Q: What is the target?

A: It is a bacterial carrier domain-containing protein, or possibly one domain of it. The site is a largely helical surface with a neighboring loop.

Q: Here is the target sequence: MMTDLTPAADAEARILEWLLARNPELQAIPDDMDLIESRVIDSLDFMEFVFLLEEVTGRSNLLDGVSVDAFRSLAAIRSTFLAG

And here is the starting design, a 93-residue minibinder: SELEELKREAERILRIVKRVFGAHPDPEYEKYRRMAERLKGLLQFFRNHESEMTEDQAIEWLEALRYQMKKVLREFKRDSGGATDEDAEEVLQ

How do they meet?

A: The binder's second and third helices face the target's helical residues L44, F46, M47, F51 and V68, along with the acidic E48 and E54 and the loop residues L63 and V66. All structures and binding changes here are computed by a model rather than measured.

Q: What does R38A do?

A: In the binder's second helix, R38 lies against target F51 and forms a salt bridge with target E54. Predicted affinity is about the same with alanine, so the start remains the running best. A38 touches only F51, suggesting that the salt bridge brings little net benefit.

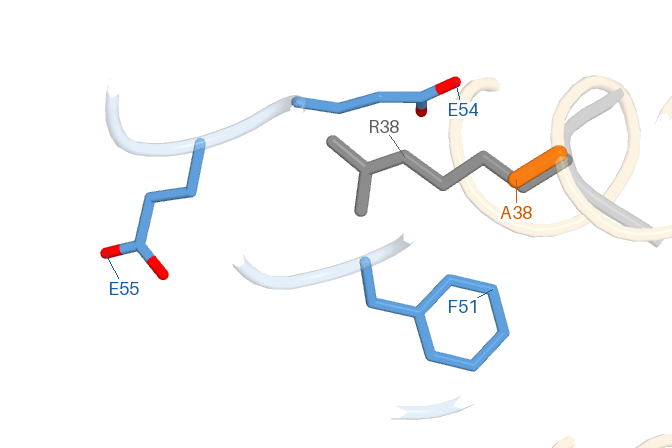
R38A near target F51, E54 and E55, with the old side chain gray, the new one orange and target residues blue. Only one of the repeated predictions is pictured each time, with dashes for its possible hydrogen bonds; the text counts only contacts that most of the models share.

Q: And S80V?

A: Binder S80, in the third helix, makes no consistent contact with the target. The calculation is indifferent to this change. Valine finds no steady partner either, which probably explains why.

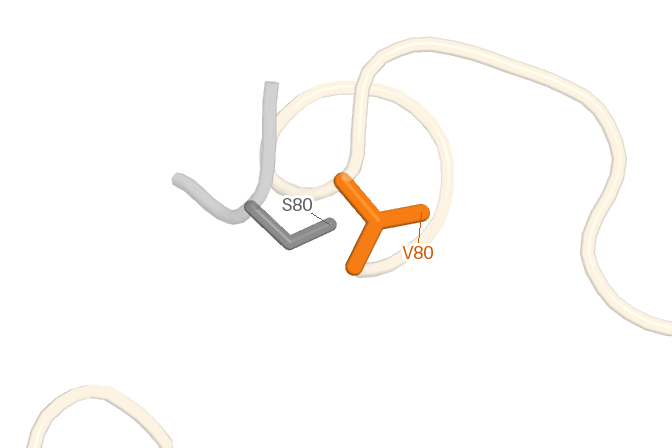
S80V, with no target residue near enough to show.

Q: How does L39K fare?

A: L39, in the binder's second helix, just grazes target F51. Lysine is predicted to diminish binding. The variant cannot be placed reliably on the target, so its contacts are unknown, though a charge beside that aromatic ring may be unwelcome.

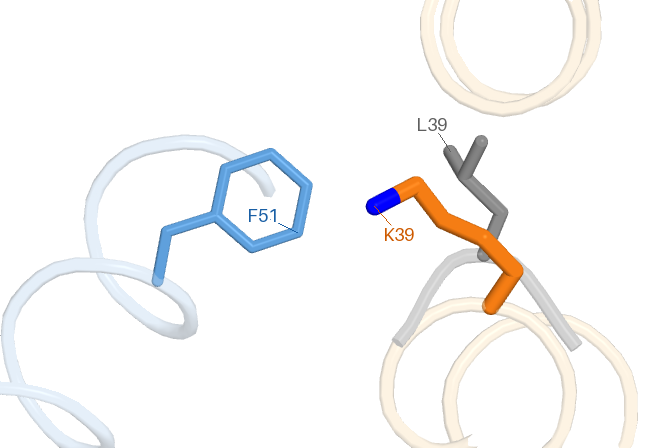
L39K beside target F51.

Q: What about F45N?

A: Binder F45 reaches from the second helix to target F46, L63 and V68. Predicted affinity is far lower with asparagine. No dependable bound arrangement emerges, but a small polar amide is plausibly a poor substitute for a ring among hydrophobic side chains.

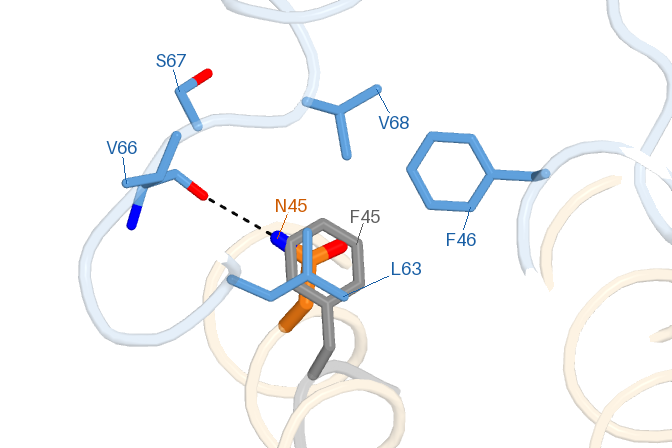
F45N with target F46, L63, V66, S67 and V68.

Q: What happens with R38T?

A: This replaces the binder arginine that meets target F51 and pairs with target E54. The change is predicted to boost binding, and the variant becomes the running best. T38 touches both residues and hydrogen-bonds to E54, while binder M35 gains contact with F51. Since alanine makes no difference, shortening alone seems insufficient; threonine's hydroxyl and branched shape may supply the benefit.

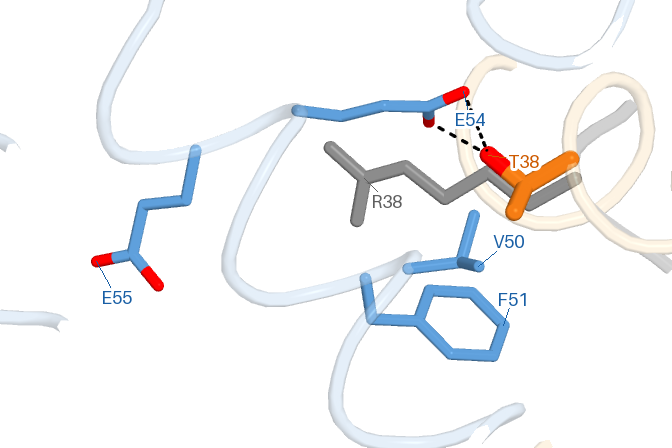
R38T among target V50, F51, E54 and E55.

Q: With T38 in place, what does L42Q do?

A: L42, in the binder's second helix, sits among target F46, M47, V50 and L63. Predicted affinity holds roughly level, and leucine stays. Q42 rests against target M47 and hydrogen-bonds to its backbone, perhaps offsetting the lost hydrophobic contact. Elsewhere, binder E60 gains a salt bridge with target R39, and binder Q68 trades target L44 and E48 for F51.

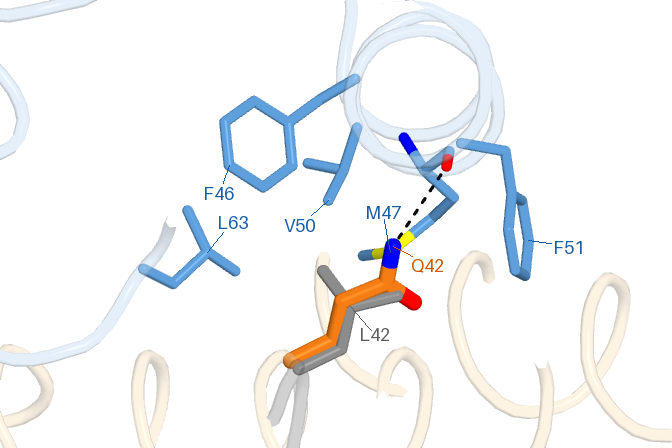
L42Q with target F46, M47, V50, F51 and L63.

Q: And L39F?

A: In the running best, binder L39 leans on target F51. The calculation has no clear preference, so the change is not kept. Phenylalanine also meets F51, while binder L42 loses touch with target V50. Taken with the lysine result, this suggests that hydrophobic character matters more here than size.

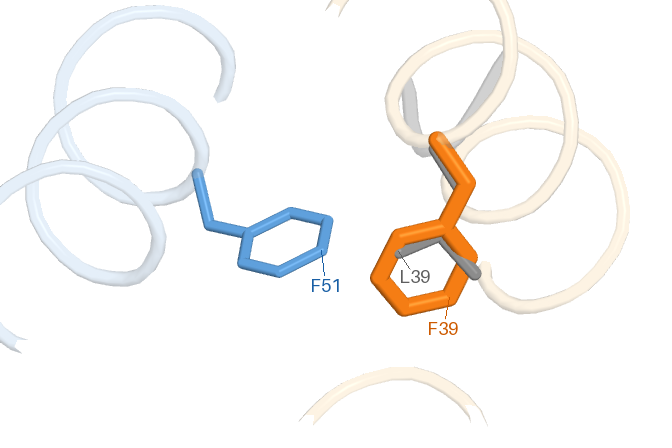
L39F next to target F51.

Q: What comes of L42I?

A: Binder L42 still contacts target F46, M47, V50 and L63. Predicted affinity is higher with isoleucine, which joins T38 in the running best. I42 keeps all but F46, and binder F45 now also reaches target V66 and F71. Binder Q68 shifts to target F51, giving up target L44 and its hydrogen bond to E48. Branching closer to the backbone may let the neighboring ring settle more snugly.

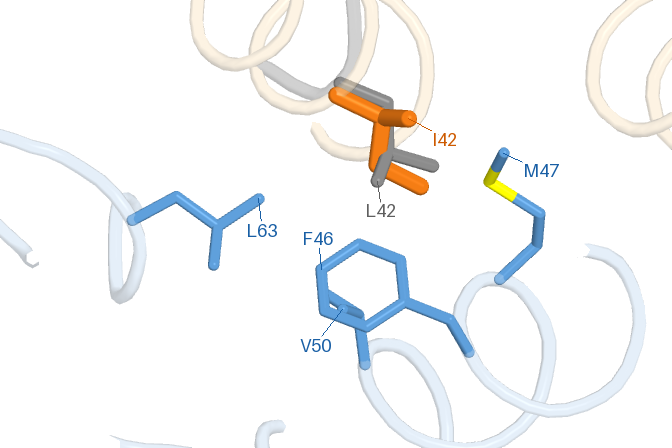
L42I amid target F46, M47, V50 and L63.

Q: How about E60F?

A: E60, in the binder's third helix, forms a salt bridge with target R39 and touches target S43. Phenylalanine is disfavored by the calculation. It retains S43 but cannot pair with the arginine, and binder Q68 swings from target F51 back to L44 and E48. This polar edge probably suits a carboxylate better than a hydrophobic ring.

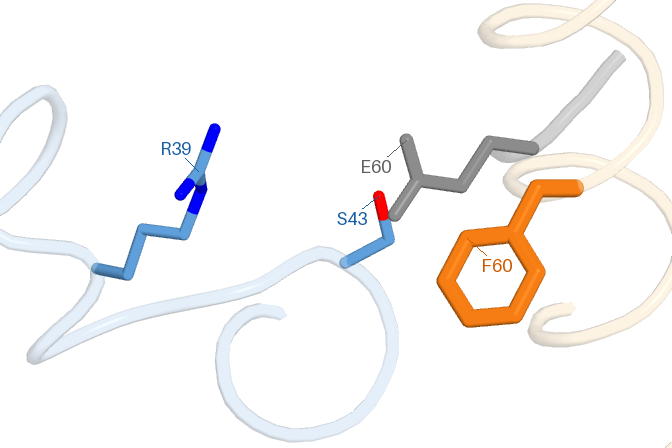
E60F near target R39 and S43.

Q: What does F45I do?

A: Binder F45 now spans target F46, L63, V66, S67, V68 and F71. Isoleucine is predicted to diminish binding sharply. It reaches only F46, L63 and V68. Binder H49 also loses its hydrogen bond to the target's V66 backbone, and binder L39 and L65 part from target F51 and M47, respectively. With asparagine also costly, the position appears to need the ring's breadth as well as its hydrophobicity.

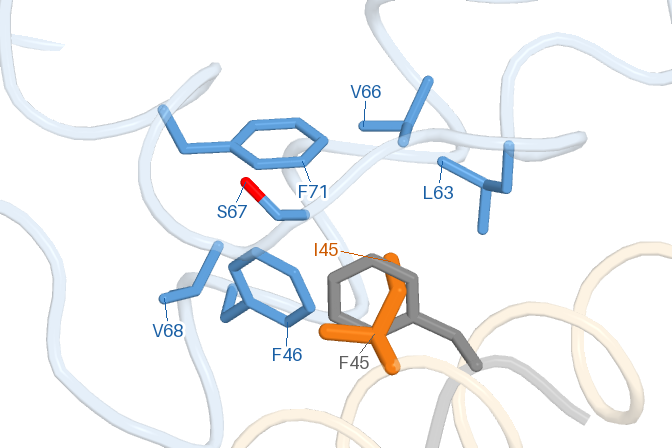
F45I with target F46, L63, V66, S67, V68 and F71.

Q: And I42E?

A: Binder I42 nestles against target M47, V50 and L63. The calculation strongly disfavors glutamate. E42 still meets M47 and L63 but loses V50, and the likely cost is stripping water from a charge in nonpolar surroundings.

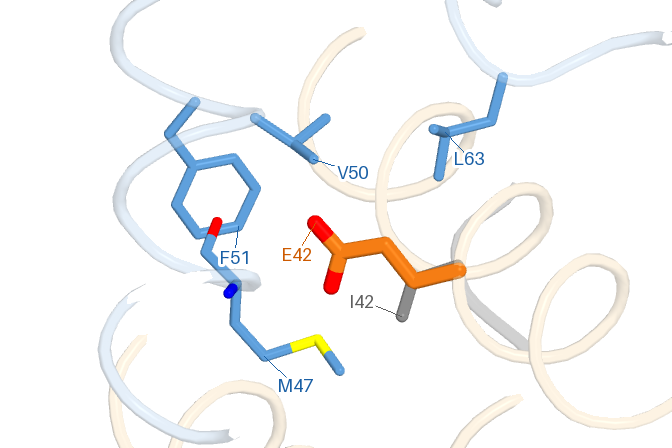
I42E among target M47, V50, F51 and L63.

Q: What is the effect of M35S?

A: M35, in the binder's second helix, touches target F51. Serine is favored by the calculation and is carried forward with T38 and I42. S35 also touches F51, and nothing else shifts, so the contacts do not explain the gain.

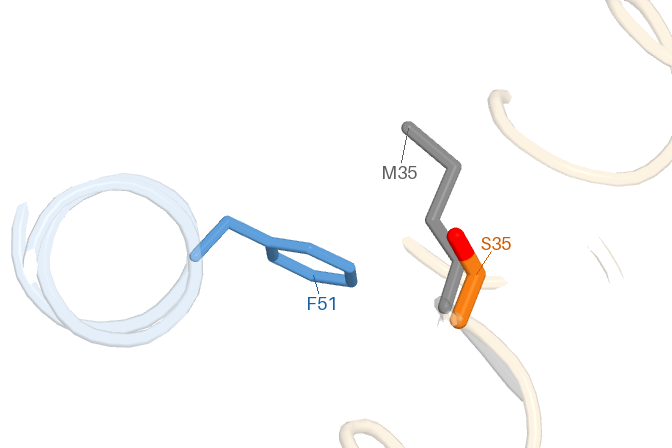
M35S beside target F51.

Q: How does Q68L compare with that running best?

A: Binder Q68, in the third helix, lies against target M47 and F51. Predicted affinity is essentially unchanged, so glutamine stays. Leucine contacts target L44 and M47, while binder E60 loses target S43. Exchanging one hydrophobic neighbor for another may be an even trade.

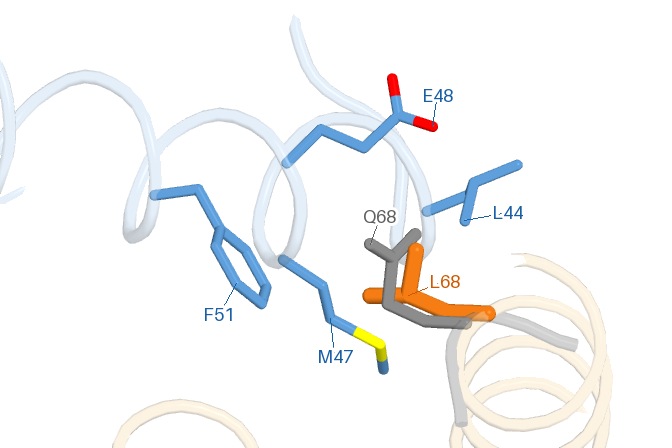
Q68L with target L44, M47, E48 and F51.

Q: What about W61M?

A: W61, in the binder's third helix, covers target F46 and M47. Methionine is predicted neither to boost nor to diminish binding, and is not adopted. It keeps both contacts, although binder K71 loses its salt bridge with target E48. A flexible hydrophobic chain seems able to stand in for this ring.

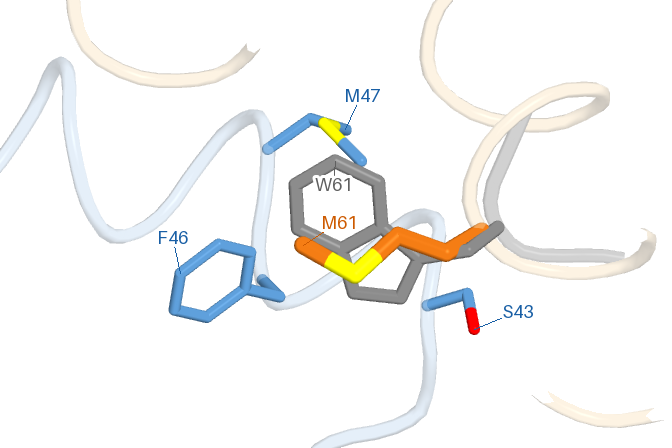
W61M near target S43, F46 and M47.

Q: What happens with I42L?

A: In the running best, binder I42 contacts target M47 and V50. Predicted affinity is lower on returning to leucine. L42 additionally touches target F46 and L63, but binder H49 loses target V68. This agrees with the earlier comparison and suggests that fit matters more than touching extra neighbors.

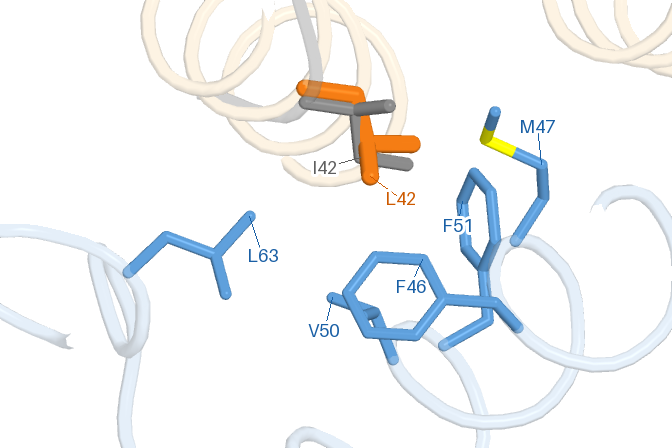
I42L amid target F46, M47, V50, F51 and L63.

Q: And A64M?

A: Binder A64, in the third helix, sits against target S43, L44 and M47. Methionine is heavily disfavored by the calculation. It keeps L44 and M47, but both it and binder E60 lose S43. The longer side chain probably props apart helices that alanine allows to lie close.

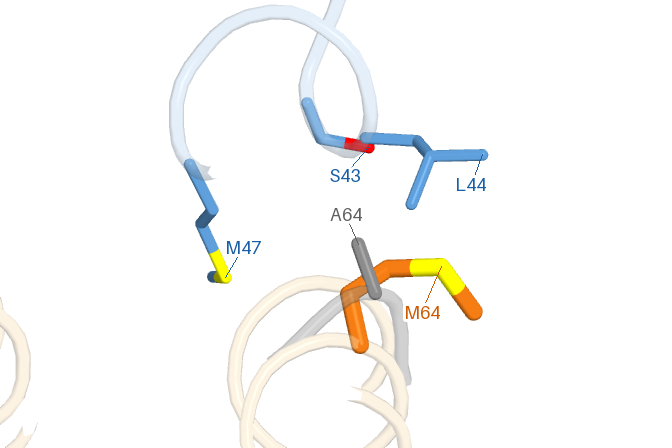
A64M facing target S43, L44 and M47.

Q: How does Y67M fare?

A: Y67, in the binder's third helix, rests on target L44. Predicted affinity hardly moves, and tyrosine is retained. Methionine only brushes L44, so close contact here appears to contribute little.

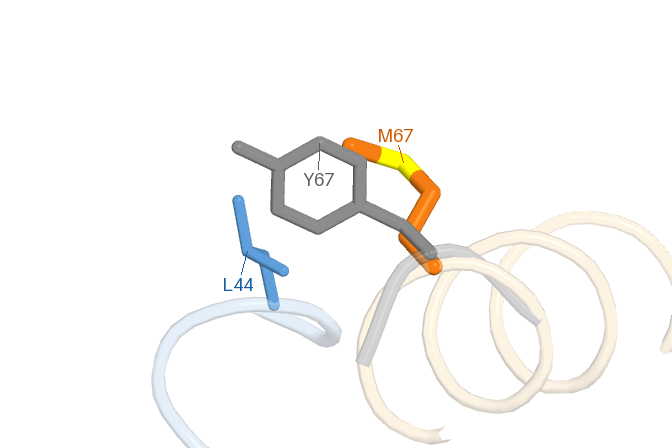
Y67M beside target L44.

Q: What does I42K do?

A: It replaces the binder isoleucine lying against target M47 and V50. Predicted affinity is much lower. The variant's placement is too uncertain to assign contacts, but with glutamate also costly and neutral glutamine comparable to leucine, the patch seems to reject charge of either sign.

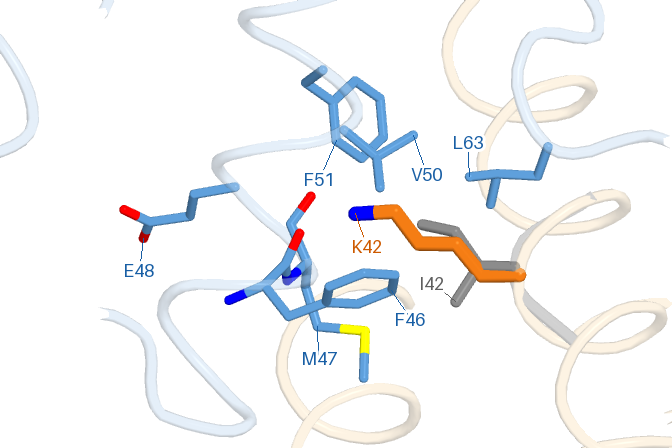
I42K laid onto the earlier design's pose, with target F46, M47, E48, V50, F51 and L63.

Q: And H49N?

A: H49, in the binder's second helix, hydrogen-bonds to the backbone of target V66 and touches target S67 and V68. The calculation rates the variant about equal, so histidine stays. Asparagine bonds to the backbone of V68 instead, and one hydrogen bond plausibly substitutes for the other.

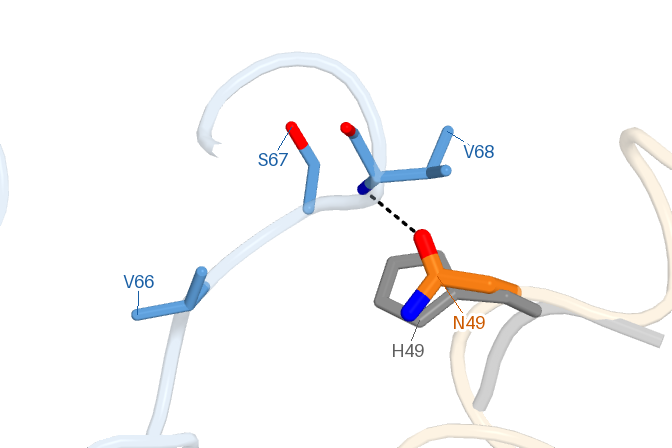
H49N with target V66, S67 and V68.

Q: Which design ranks highest overall?

A: The one combining M35S, R38T and L42I. Its predicted affinity is far higher than the start's, and its interface is modelled with confidence. Its sequence is: SELEELKREAERILRIVKRVFGAHPDPEYEKYRRSAETLKGILQFFRNHESEMTEDQAIEWLEALRYQMKKVLREFKRDSGGATDEDAEEVLQ

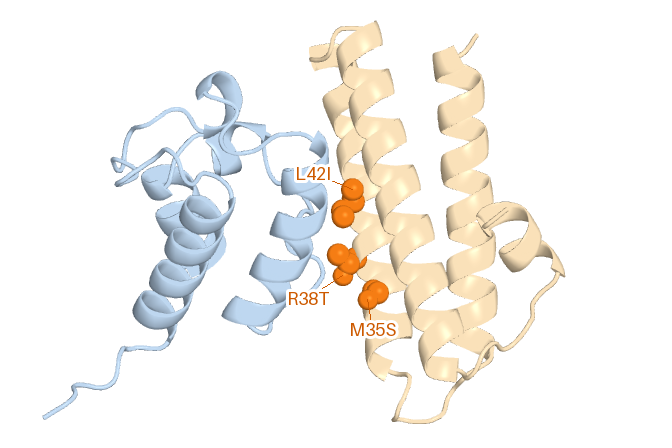
The whole final complex, with the target pale blue, the binder pale orange and the side chains changed by M35S, R38T and L42I as orange spheres.

Q: What does this target want from a binder?

A: The predictions favor a closely fitted, uncharged center built on binder positions 42, 45 and 64. That means isoleucine at 42 against target M47 and V50, phenylalanine at 45 between target F46 and the loop, and a small residue, alanine, at 64 against target S43, L44 and M47. Around target F51, they favor serine at binder position 35, a hydrophobic residue at 39, and threonine at 38, where it can hydrogen-bond to target E54. Binder positions 49, 61, 67 and 68 look more forgiving, though each is judged on a single substitution.

The changes most strongly disfavored in the binder are charge at 42, loss of the ring at 45 and bulk at 64. Lysine at 39 and phenylalanine in place of glutamate at 60 carry smaller predicted penalties.